# Reading a nanobody interface on a pterin dehydratase

The target is 4a-hydroxytetrahydrobiopterin dehydratase from a Flavobacteriaceae bacterium.

Target sequence: MTLYTSNTYAIALEEAAEHWHWLNGALNAEFLFLDFKEAFAFMQQVANLAENHQHHPDWQNIYNKVQIRLHTHDQKAVTDLDIELAKSISALYEKLISAKI

Its site includes helical faces around Glu38 and Ile97, a helical patch at Glu18 and His19, a strand running into a loop from Glu30 to Leu34, and the tail ending at Ile101. The binder is a nanobody, whose binding loops are CDR1, CDR2 and CDR3.

Starting design: QVQLQESGGGLVQAGGSLRLSCAASGNLYGVLLTGWYRQAPGKEREFVAGIDIFGFIDYADSVKGRFTISRDNAKNTVYLQMNSLKPEDTAVYYCAVKKVASRRTLELYMYWGQGTQVTVSS

Predicted structure:
């Protein structure tokens, strides 16, 4: 299990690094949606990803915003589990908002 | 930037039908809502119908059951089928999108087409 730092997390995230930043020993992202219904539908899909990864976020929703914090509690660190879930969440988000109407 | 072009407006008798089209081009990244608004003379612009990124559809109460919004992502086009038209539906109809301007911006912006006139005679 690889542990990551504020200097190493972004390279591991690859293109997902556009969404995630390091804060207080965790990966943090904020995603903006149209309204509460859209934000909650996104959270339902993230919940499916979390179950598939067997790794779960520390997160909150305020109206049209979803804020997600990832860290591995028993390691008190960012690990491969956090990196892989973050990449999956970013891929989901980009699929939803990619060039279409 | 995103560009929106409406078509299909015109003059129709009450009870008739029209189909509006809106072709989108340019920067289509981050569209969260695609829809139709309208503005009658002397009135505020009002929401008519919209589709979100999950395909949820919403209608204004005044058009529910008479208007149908749909989209064709392969053509980047959204449609408004307007049936059982009433004189009260007379307005300029605007295609609109609400979107995030870039991957780095957490702000929403509305972008508007030029509008197409719909006139319903009694």
């Amino acid at each position: 299990m690889t542990l990551y730092t504020s200097n190493t997390y972004a390279i591991a995230l690859e293109e997902a690094a556009e969404h995630w930043h390091w804060l207080n020993g965790a990966l943090n992202a904020e995603f903006l949606f149209l309204d509460f219904k859209e934000a909650f539908a996104f959270m339902q899909q993230v919940a499916n990803l979390a179950e598939n990864h067997q790794h779960h976020p520390d997160w909150q929703n305020i109206y049209n915003k979803v804020q997600i914090r990832l860290h591995t509690h028993d390691q008190k660190a960012v690990t491969d589990l956090d990196i892989e879930l973050a990449k999956s969440i970013s891929a989901l988000y980009e699929k939803l908002i990619s060039a279409k109407i | 930037q995103v560009q929106l072009q409406e078509s299909g407006g015109g003059l129709v008798q009450a009870g008739g039908s029209l189909r509006l089209s809106c072709a989108a081009s340019g920067n289509l990244y981050g569209v969260l809502l695609t829809g139709w608004y309208r503005q009658a003379p002397g009135k505020e612009r009002e929401f008519v119908a919209g589709i979100d990124i999950f395909g949820f559809i919403d209608y204004a109460d005044s058009v529910k059951g008479r208007f149908t919004i749909s989209r064709d992502n392969a053509k980047n086009t959204v449609y408004l089928q307007m049936n059982s038209l009433k004189p009260e539906d007379t307005a300029v109809y605007y295609c609109a999108v609400k979107k995030v301007a870039s991957r780095r911006t957490l702000e929403l912006y509305m972008y508007w087409g030029q509008g197409t006139q719909v006139t319903v005679s009694s």

Numbering is sequential along each chain, with no antibody scheme. Each candidate carries edits to the running best, initially the starting design, and is compared with it. All structures and outcomes here are computed predictions of the interface, not measurements.

## The loops facing the target's helices

Problem: What happens with L28G in CDR1, plus R103K and L108F in CDR3?

Solution: Binding is predicted to weaken greatly, and the edits are dropped. Originally, binder Leu28 rests on target Ala99, Arg103 forms a salt bridge with target Glu94, and Leu108 lies against target Leu32. The candidate cannot be placed reliably, so its contacts and the cause are uncertain.

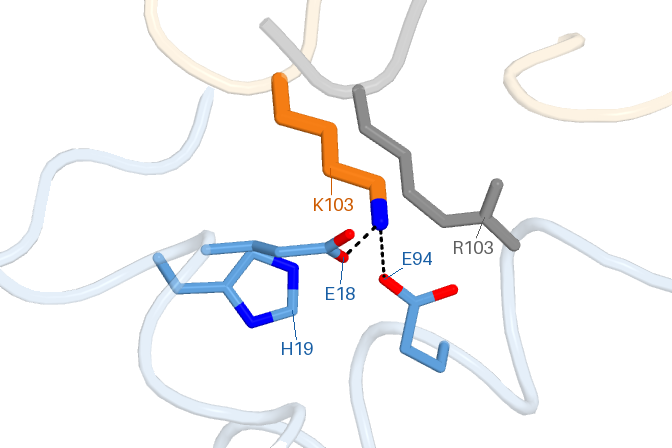
R103K near target Glu18, His19 and Glu94, with the old side chain gray, the new one orange and target residues blue. These views use one predicted model apiece and draw its polar contacts as dashes; the text follows the consensus of the predictions, so the two can differ.

Problem: How do Y29F and T34M, both in CDR1, affect binding?

Solution: A large weakening is predicted, so neither is kept. Binder Tyr29 hydrogen-bonds to target Glu94 and leans on target Ile97, while Thr34 meets target Ile101. Phenylalanine lacks the bonding hydroxyl and methionine needs more room than threonine, but without a trustworthy pose these are only possible causes.

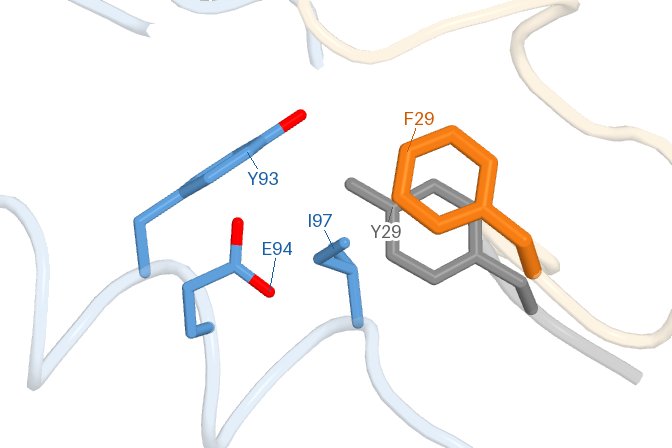
Y29F beside target Tyr93, Glu94 and Ile97.

Problem: What follows from L33F in CDR1, D52R in CDR2 and L108V in CDR3?

Solution: They are predicted to weaken binding sharply and are discarded. Binder Asp52 sits near the like-charged target Glu38. Arginine instead forms a salt bridge with target Asp35, but approaches the positive target Lys37, perhaps trading one repulsion for another. Binder Phe33 keeps the contact with target Leu34, Val108 hardly reaches target Leu32, and Ile53 stops packing against target Glu38 and Leu96.

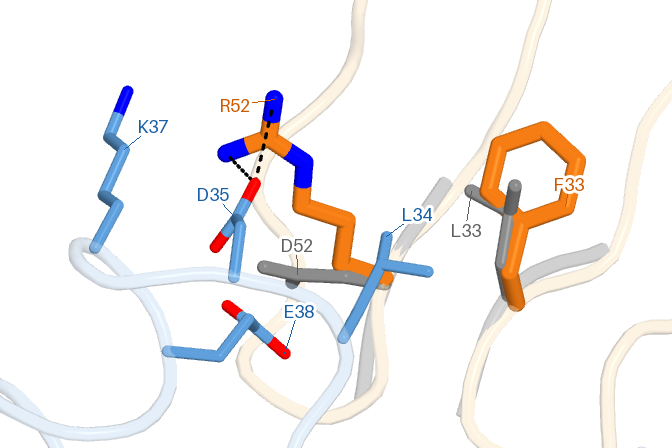
D52R and L33F with target Leu34, Asp35, Lys37 and Glu38.

Problem: What is the effect of F54M in CDR2 with R103A in CDR3?

Solution: The pair is predicted to weaken binding and is set aside. Like phenylalanine, binder Met54 lies against target Glu38, Ala41, Phe42 and Leu96, though a flexible chain may fit less snugly than a ring. Binder Ala103 touches target Glu18 but cannot make arginine's salt bridge to target Glu94. Either edit could be responsible.

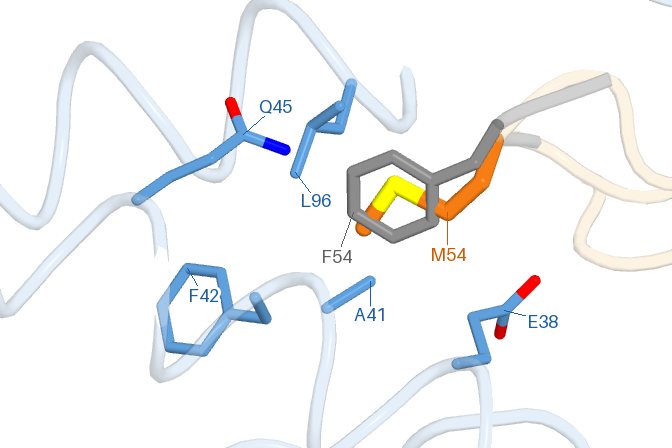
F54M among target Glu38, Ala41, Phe42, Gln45 and Leu96.

## Around target Ile97 and the Glu30 to Glu38 stretch

Problem: How does the design fare with G30Y in CDR1 and E107V in CDR3?

Solution: Predicted binding is much weaker, and the starting design stays. Binder position 30 keeps its backbone hydrogen bond to target Ile97. The new ring also presses on that isoleucine while binder Tyr29 loses contact with it, suggesting that the tyrosines compete for space. Binder position 107 only grazes target Leu32 in either form.

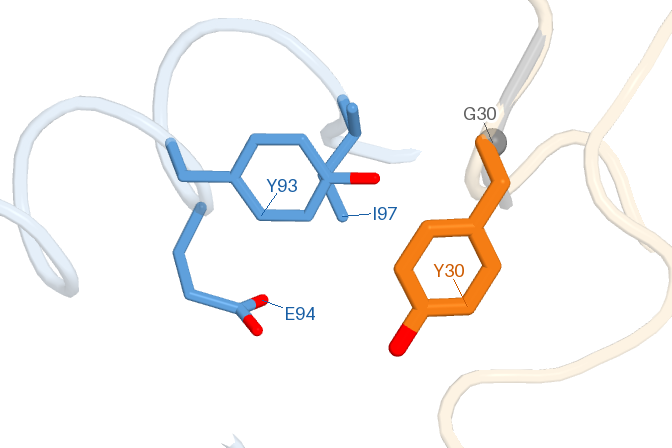
G30Y with target Tyr93, Glu94 and Ile97.

Problem: What comes of D52G in CDR2 with T105P and L106P in CDR3?

Solution: These edits are predicted to strengthen binding, and the candidate becomes the running best. Binder Gly52 removes the negative charge beside target Glu38, and binder Phe54 gains a backbone hydrogen bond to that glutamate. Binder Pro106 preserves leucine's contacts with target Glu30 and Leu32, while Pro105 now brushes target Glu30. Relieved repulsion and a stiffer CDR3 are both plausible explanations.

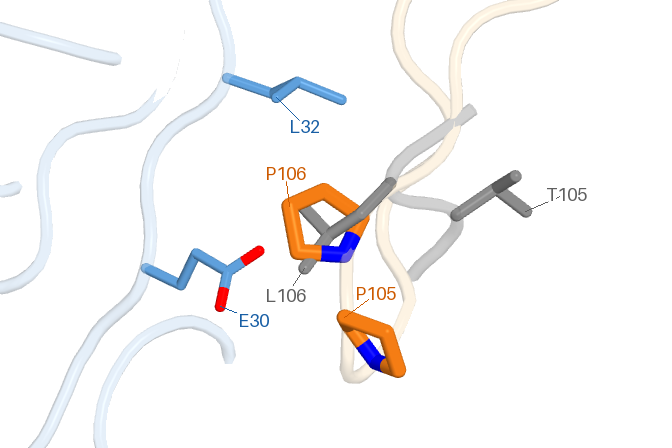
L106P and T105P beside target Glu30 and Leu32.

Problem: What do F56I in CDR2 and S102I in CDR3 do?

Solution: Stronger binding is predicted, and both are carried forward. Binder Ser102 scarcely reaches target Glu18, whereas isoleucine settles against target Glu18 and His19. Binder Ile56 touches target Lys37 and Glu38 more lightly than phenylalanine does. Binder Asp58 loses both a salt bridge with target Lys37 and an unfavorable approach to target Asp35. The added CDR3 packing may outweigh the losses.

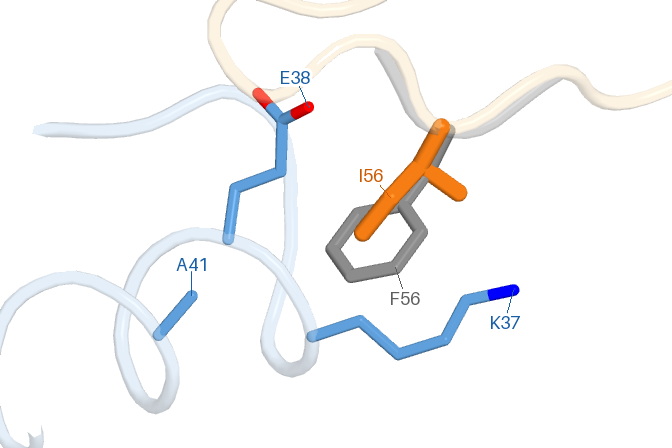
F56I near target Lys37, Glu38 and Ala41.

Problem: How does binding respond to L32F in CDR1 and F54G in CDR2?

Solution: It is predicted to weaken severely, and the edits are left behind. In the running best, binder Leu32 meets target Phe33, and Phe54 covers target Glu38, Ala41, Phe42 and Leu96. Glycine has no side chain to cover that patch, but no dependable pose emerges to test this explanation.

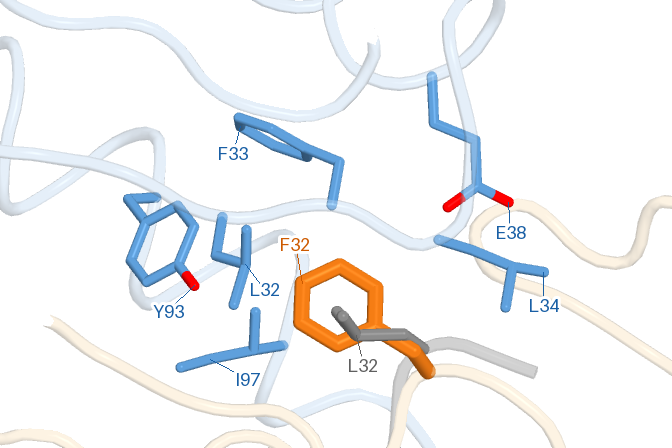
L32F with target Leu32, Phe33, Leu34, Glu38, Tyr93 and Ile97.

Problem: What if L32F comes with V31L in CDR1 and G55N in CDR2?

Solution: Predicted binding falls steeply, so none is retained. Binder Phe32 extends beyond target Phe33 to target Leu32, Tyr93 and Ile97. Binder Leu31 sits more firmly on target Ile101 than valine does, and position 55 still only skims target Glu38. The added contacts do not explain the decline, though crowding or backbone strain is possible.

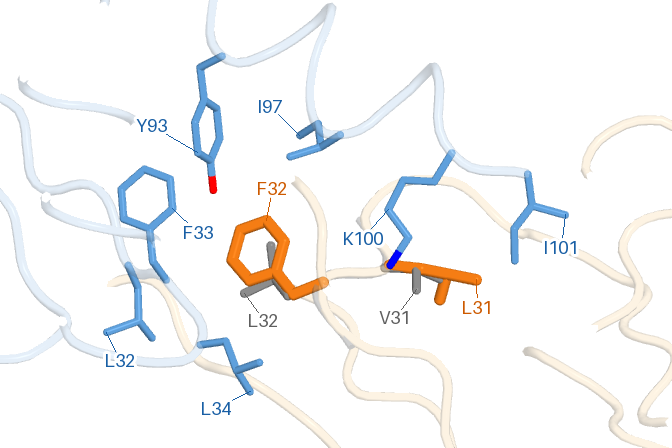
L32F and V31L with target Leu32, Phe33, Leu34, Tyr93, Ile97 and Ile101.

## The target's tail and its neighbors

Problem: What is the outcome of L28I in CDR1 and M110K in CDR3?

Solution: Together they are predicted to weaken binding and are not adopted. Binder position 28 keeps light contact with target Ile97, Ala99 and Lys100 but no longer brushes target Ile101. Binder position 110 has no consistent partner before or after. Such small differences leave the result unexplained.

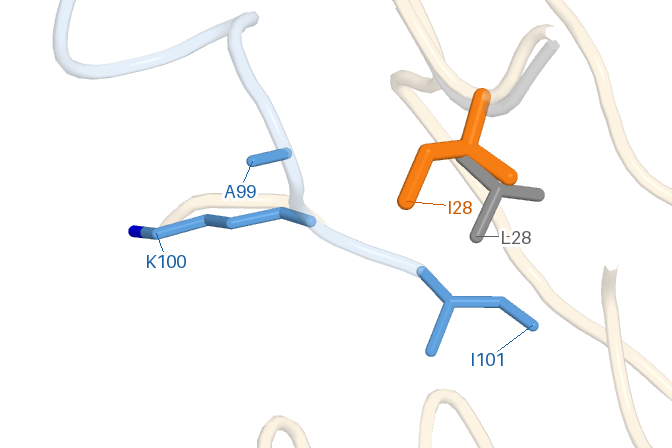
L28I beside target Ala99, Lys100 and Ile101.

Problem: What do L33G in CDR1 and I53V in CDR2 bring?

Solution: The prediction is stronger binding, making this the running best. Binder Val53 gives up isoleucine's contact with target Phe33, keeps target Leu96 and the backbone hydrogen bond to target Glu38, and adds one to target Lys100. Gly33 largely releases target Leu34, but binder Leu32 now reaches target Leu32, and binder Ile56 bonds through its backbone to target Glu38. Smaller side chains may let both loops seat more closely.

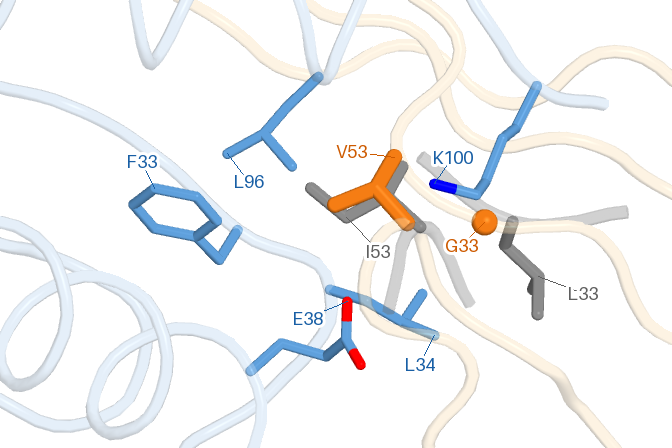
I53V and L33G with target Phe33, Leu34, Glu38, Leu96 and Lys100.

Problem: How do Y29N in CDR1 and R104I in CDR3 compare?

Solution: Predicted binding is essentially unchanged, and the running best stands. Binder Asn29 trades tyrosine's contacts with target Glu94 and Ile97 for packing on target Ala99 and a hydrogen bond to its backbone. Binder Ile104 meets target His21, as arginine does. The bond to target Glu94 therefore seems replaceable, perhaps because another polar link takes over.

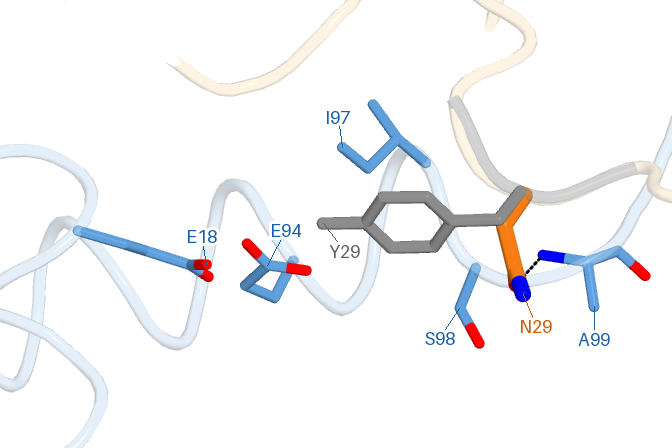
Y29N with target Glu94, Ile97, Ser98 and Ala99.

Problem: What results from V53F in CDR2 and V100F in CDR3?

Solution: Far weaker binding is predicted, and both valines stay. Binder Phe53 adds contact with target Ile97 but loses the backbone bond to target Lys100, and binder Ile56 loses its bond to target Glu38. Binder position 100 still meets target Leu32. The extra bulk may prop CDR2 away from the target.

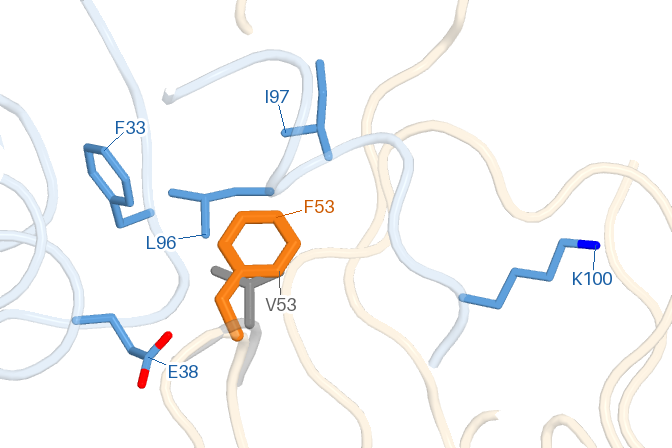
V53F among target Phe33, Glu38, Leu96, Ile97 and Lys100.

## The Phe42 patch and the surface around target Leu32

Problem: What happens with Y29F in CDR1, F54W in CDR2 and P105Q in CDR3?

Solution: The trio is predicted to weaken binding greatly and is dropped. The nanobody shifts position. Binder Trp54 leaves the patch formed by target Ala41, Phe42, Gln45 and Leu96, only grazing target Phe33 and Glu38. Binder Phe29 loses target Glu94 and Ile97, and Gln105 loses the light touch on target Glu30. An oversized ring or the missing hydroxyl could drive the shift.

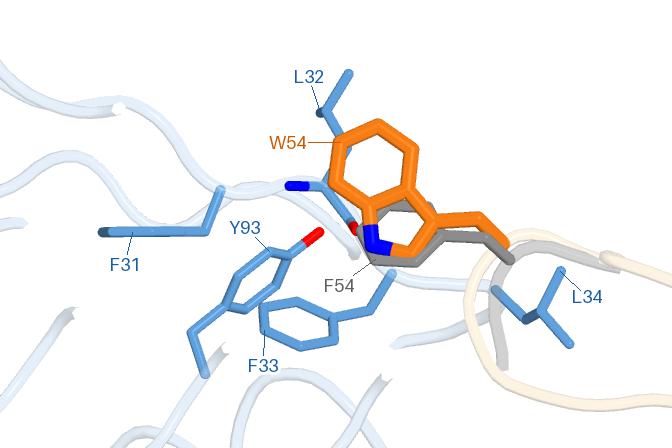
F54W near target Phe31, Leu32, Phe33, Leu34 and Tyr93, with the old binder laid onto the new pose.

Problem: What is expected from I56P in CDR2 and L108V in CDR3?

Solution: Predicted binding drops sharply, so neither is kept. Binder Pro56 loses isoleucine's packing on target Lys37 and Glu38, along with the backbone hydrogen bond to the latter. Proline has no amide hydrogen to donate, which may explain that loss. Binder Val108 still contacts target Leu32.

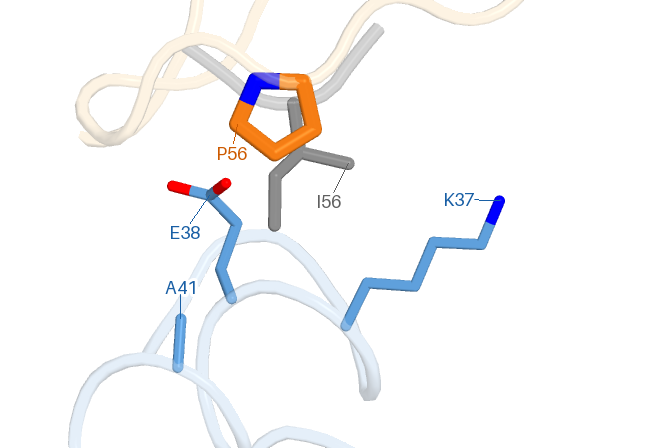
I56P beside target Lys37, Glu38 and Ala41.

Problem: How does L32R in CDR1 fare with R104Y and L108I in CDR3?

Solution: A large loss of binding strength is predicted, and the edits are discarded. Binder Arg32 hydrogen-bonds to target Tyr93 and the backbone of target Leu32, and newly reaches target Leu34 and Ile97. Binder Tyr104 and Ile108 retain target His21 and Leu32, respectively. As with phenylalanine, the larger residue at position 32 may crowd this nonpolar area, and burying a charge could add to the cost.

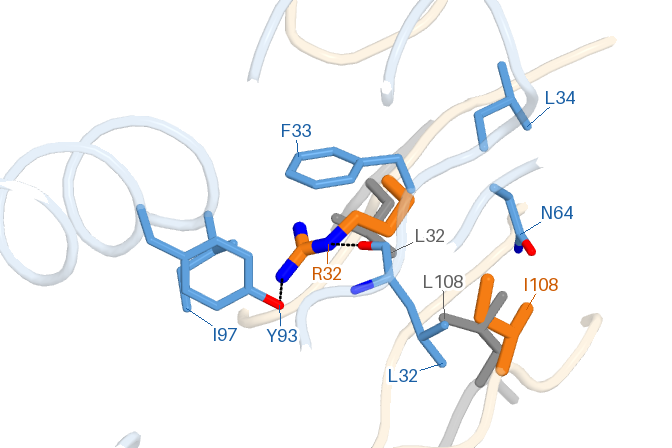
L32R and L108I with target Leu32, Phe33, Leu34, Tyr93 and Ile97.

Problem: What do I57T in CDR2 and K98T in CDR3 do to binding?

Solution: They are predicted to leave it about the same and are not carried forward. Binder position 57 has no stable target contact either way. Thr98 rests on target Leu34 as lysine does, suggesting that this contact needs no charge.

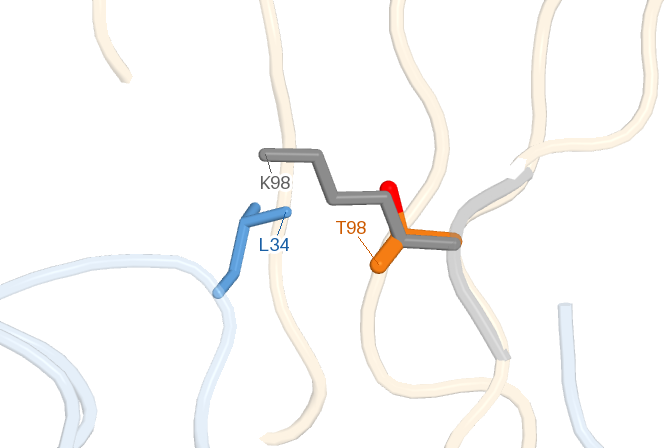
K98T beside target Leu34.

Problem: What follows from T34S in CDR1, F54L in CDR2 and I102G in CDR3?

Solution: Weaker binding is predicted, and the running best holds. Binder Ser34 still meets target Ile101. Leu54 keeps most of phenylalanine's contacts, exchanging target Gln45 for target Phe33. Gly102 gives up target Glu18 and His19, and although binder Arg103 now engages both, it may not make up for the isoleucine.

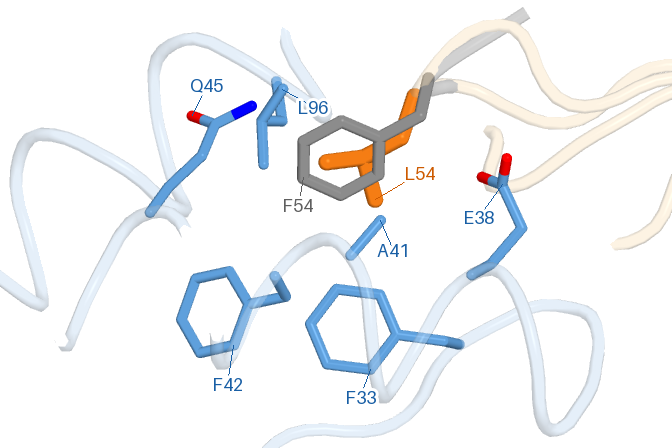
F54L among target Phe33, Glu38, Ala41, Phe42, Gln45 and Leu96.

Problem: What is the effect of F54Y in CDR2 with V100S in CDR3?

Solution: Binding is predicted to weaken, so the pair is set aside. Binder Tyr54 keeps the ring's contacts and adds a hydrogen bond to target Gln45. Ser100 loses valine's contact with target Leu32 and merely brushes target Tyr93. That loss may outweigh the new bond, or the hydroxyl may be costly to bury.

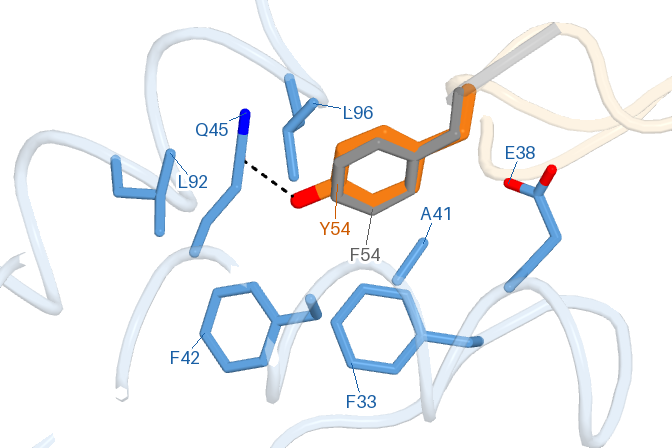
F54Y among target Glu38, Ala41, Phe42, Gln45 and Leu96.

## The whole interface

The best design carries L33G, D52G, I53V, F56I, S102I, T105P and L106P. It is predicted to bind far more strongly than the starting design, with a confidently modelled interface.

Final design: QVQLQESGGGLVQAGGSLRLSCAASGNLYGVLGTGWYRQAPGKEREFVAGIGVFGIIDYADSVKGRFTISRDNAKNTVYLQMNSLKPEDTAVYYCAVKKVAIRRPPELYMYWGQGTQVTVSS

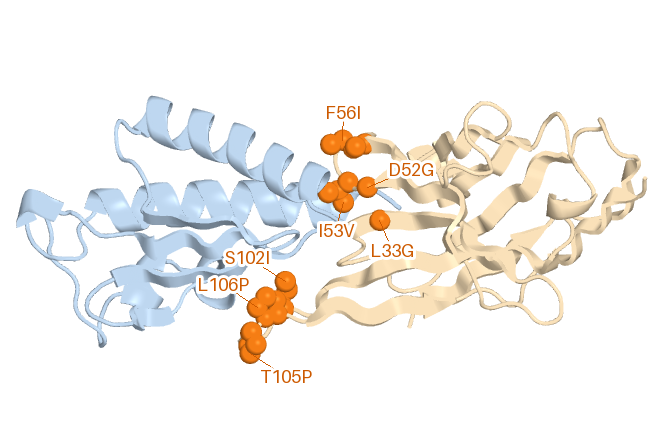
The final complex, with the target pale blue, the binder pale orange and side chains that differ from the start as orange spheres.

Because every candidate combines edits, preferences at single positions are inferences. In CDR2, the predictions favor phenylalanine at binder position 54, against target Ala41, Phe42 and Leu96; every candidate replacing it has weaker predicted binding. They also favor glycine at 52, valine at 53 and isoleucine at 56, with the loop's backbone hydrogen-bonded to target Glu38.

In CDR1, they favor a hydrogen-bonding side chain at 29, glycine at 30 and 33, and leucine at 32. In CDR3, they favor nonpolar packing: Val100, Pro106 and Leu108 on target Leu32, and Ile102 on target Glu18 and His19. Binder Ala24, Val31, Thr34, Arg71 and Val78 gather around target Ile101.

The predictions argue against a charge at binder position 52, extra bulk at 30, 32 or 53, and proline at 56. On this target, they favor closely seated loops with intact backbone hydrogen bonds over larger side chains that simply touch more residues.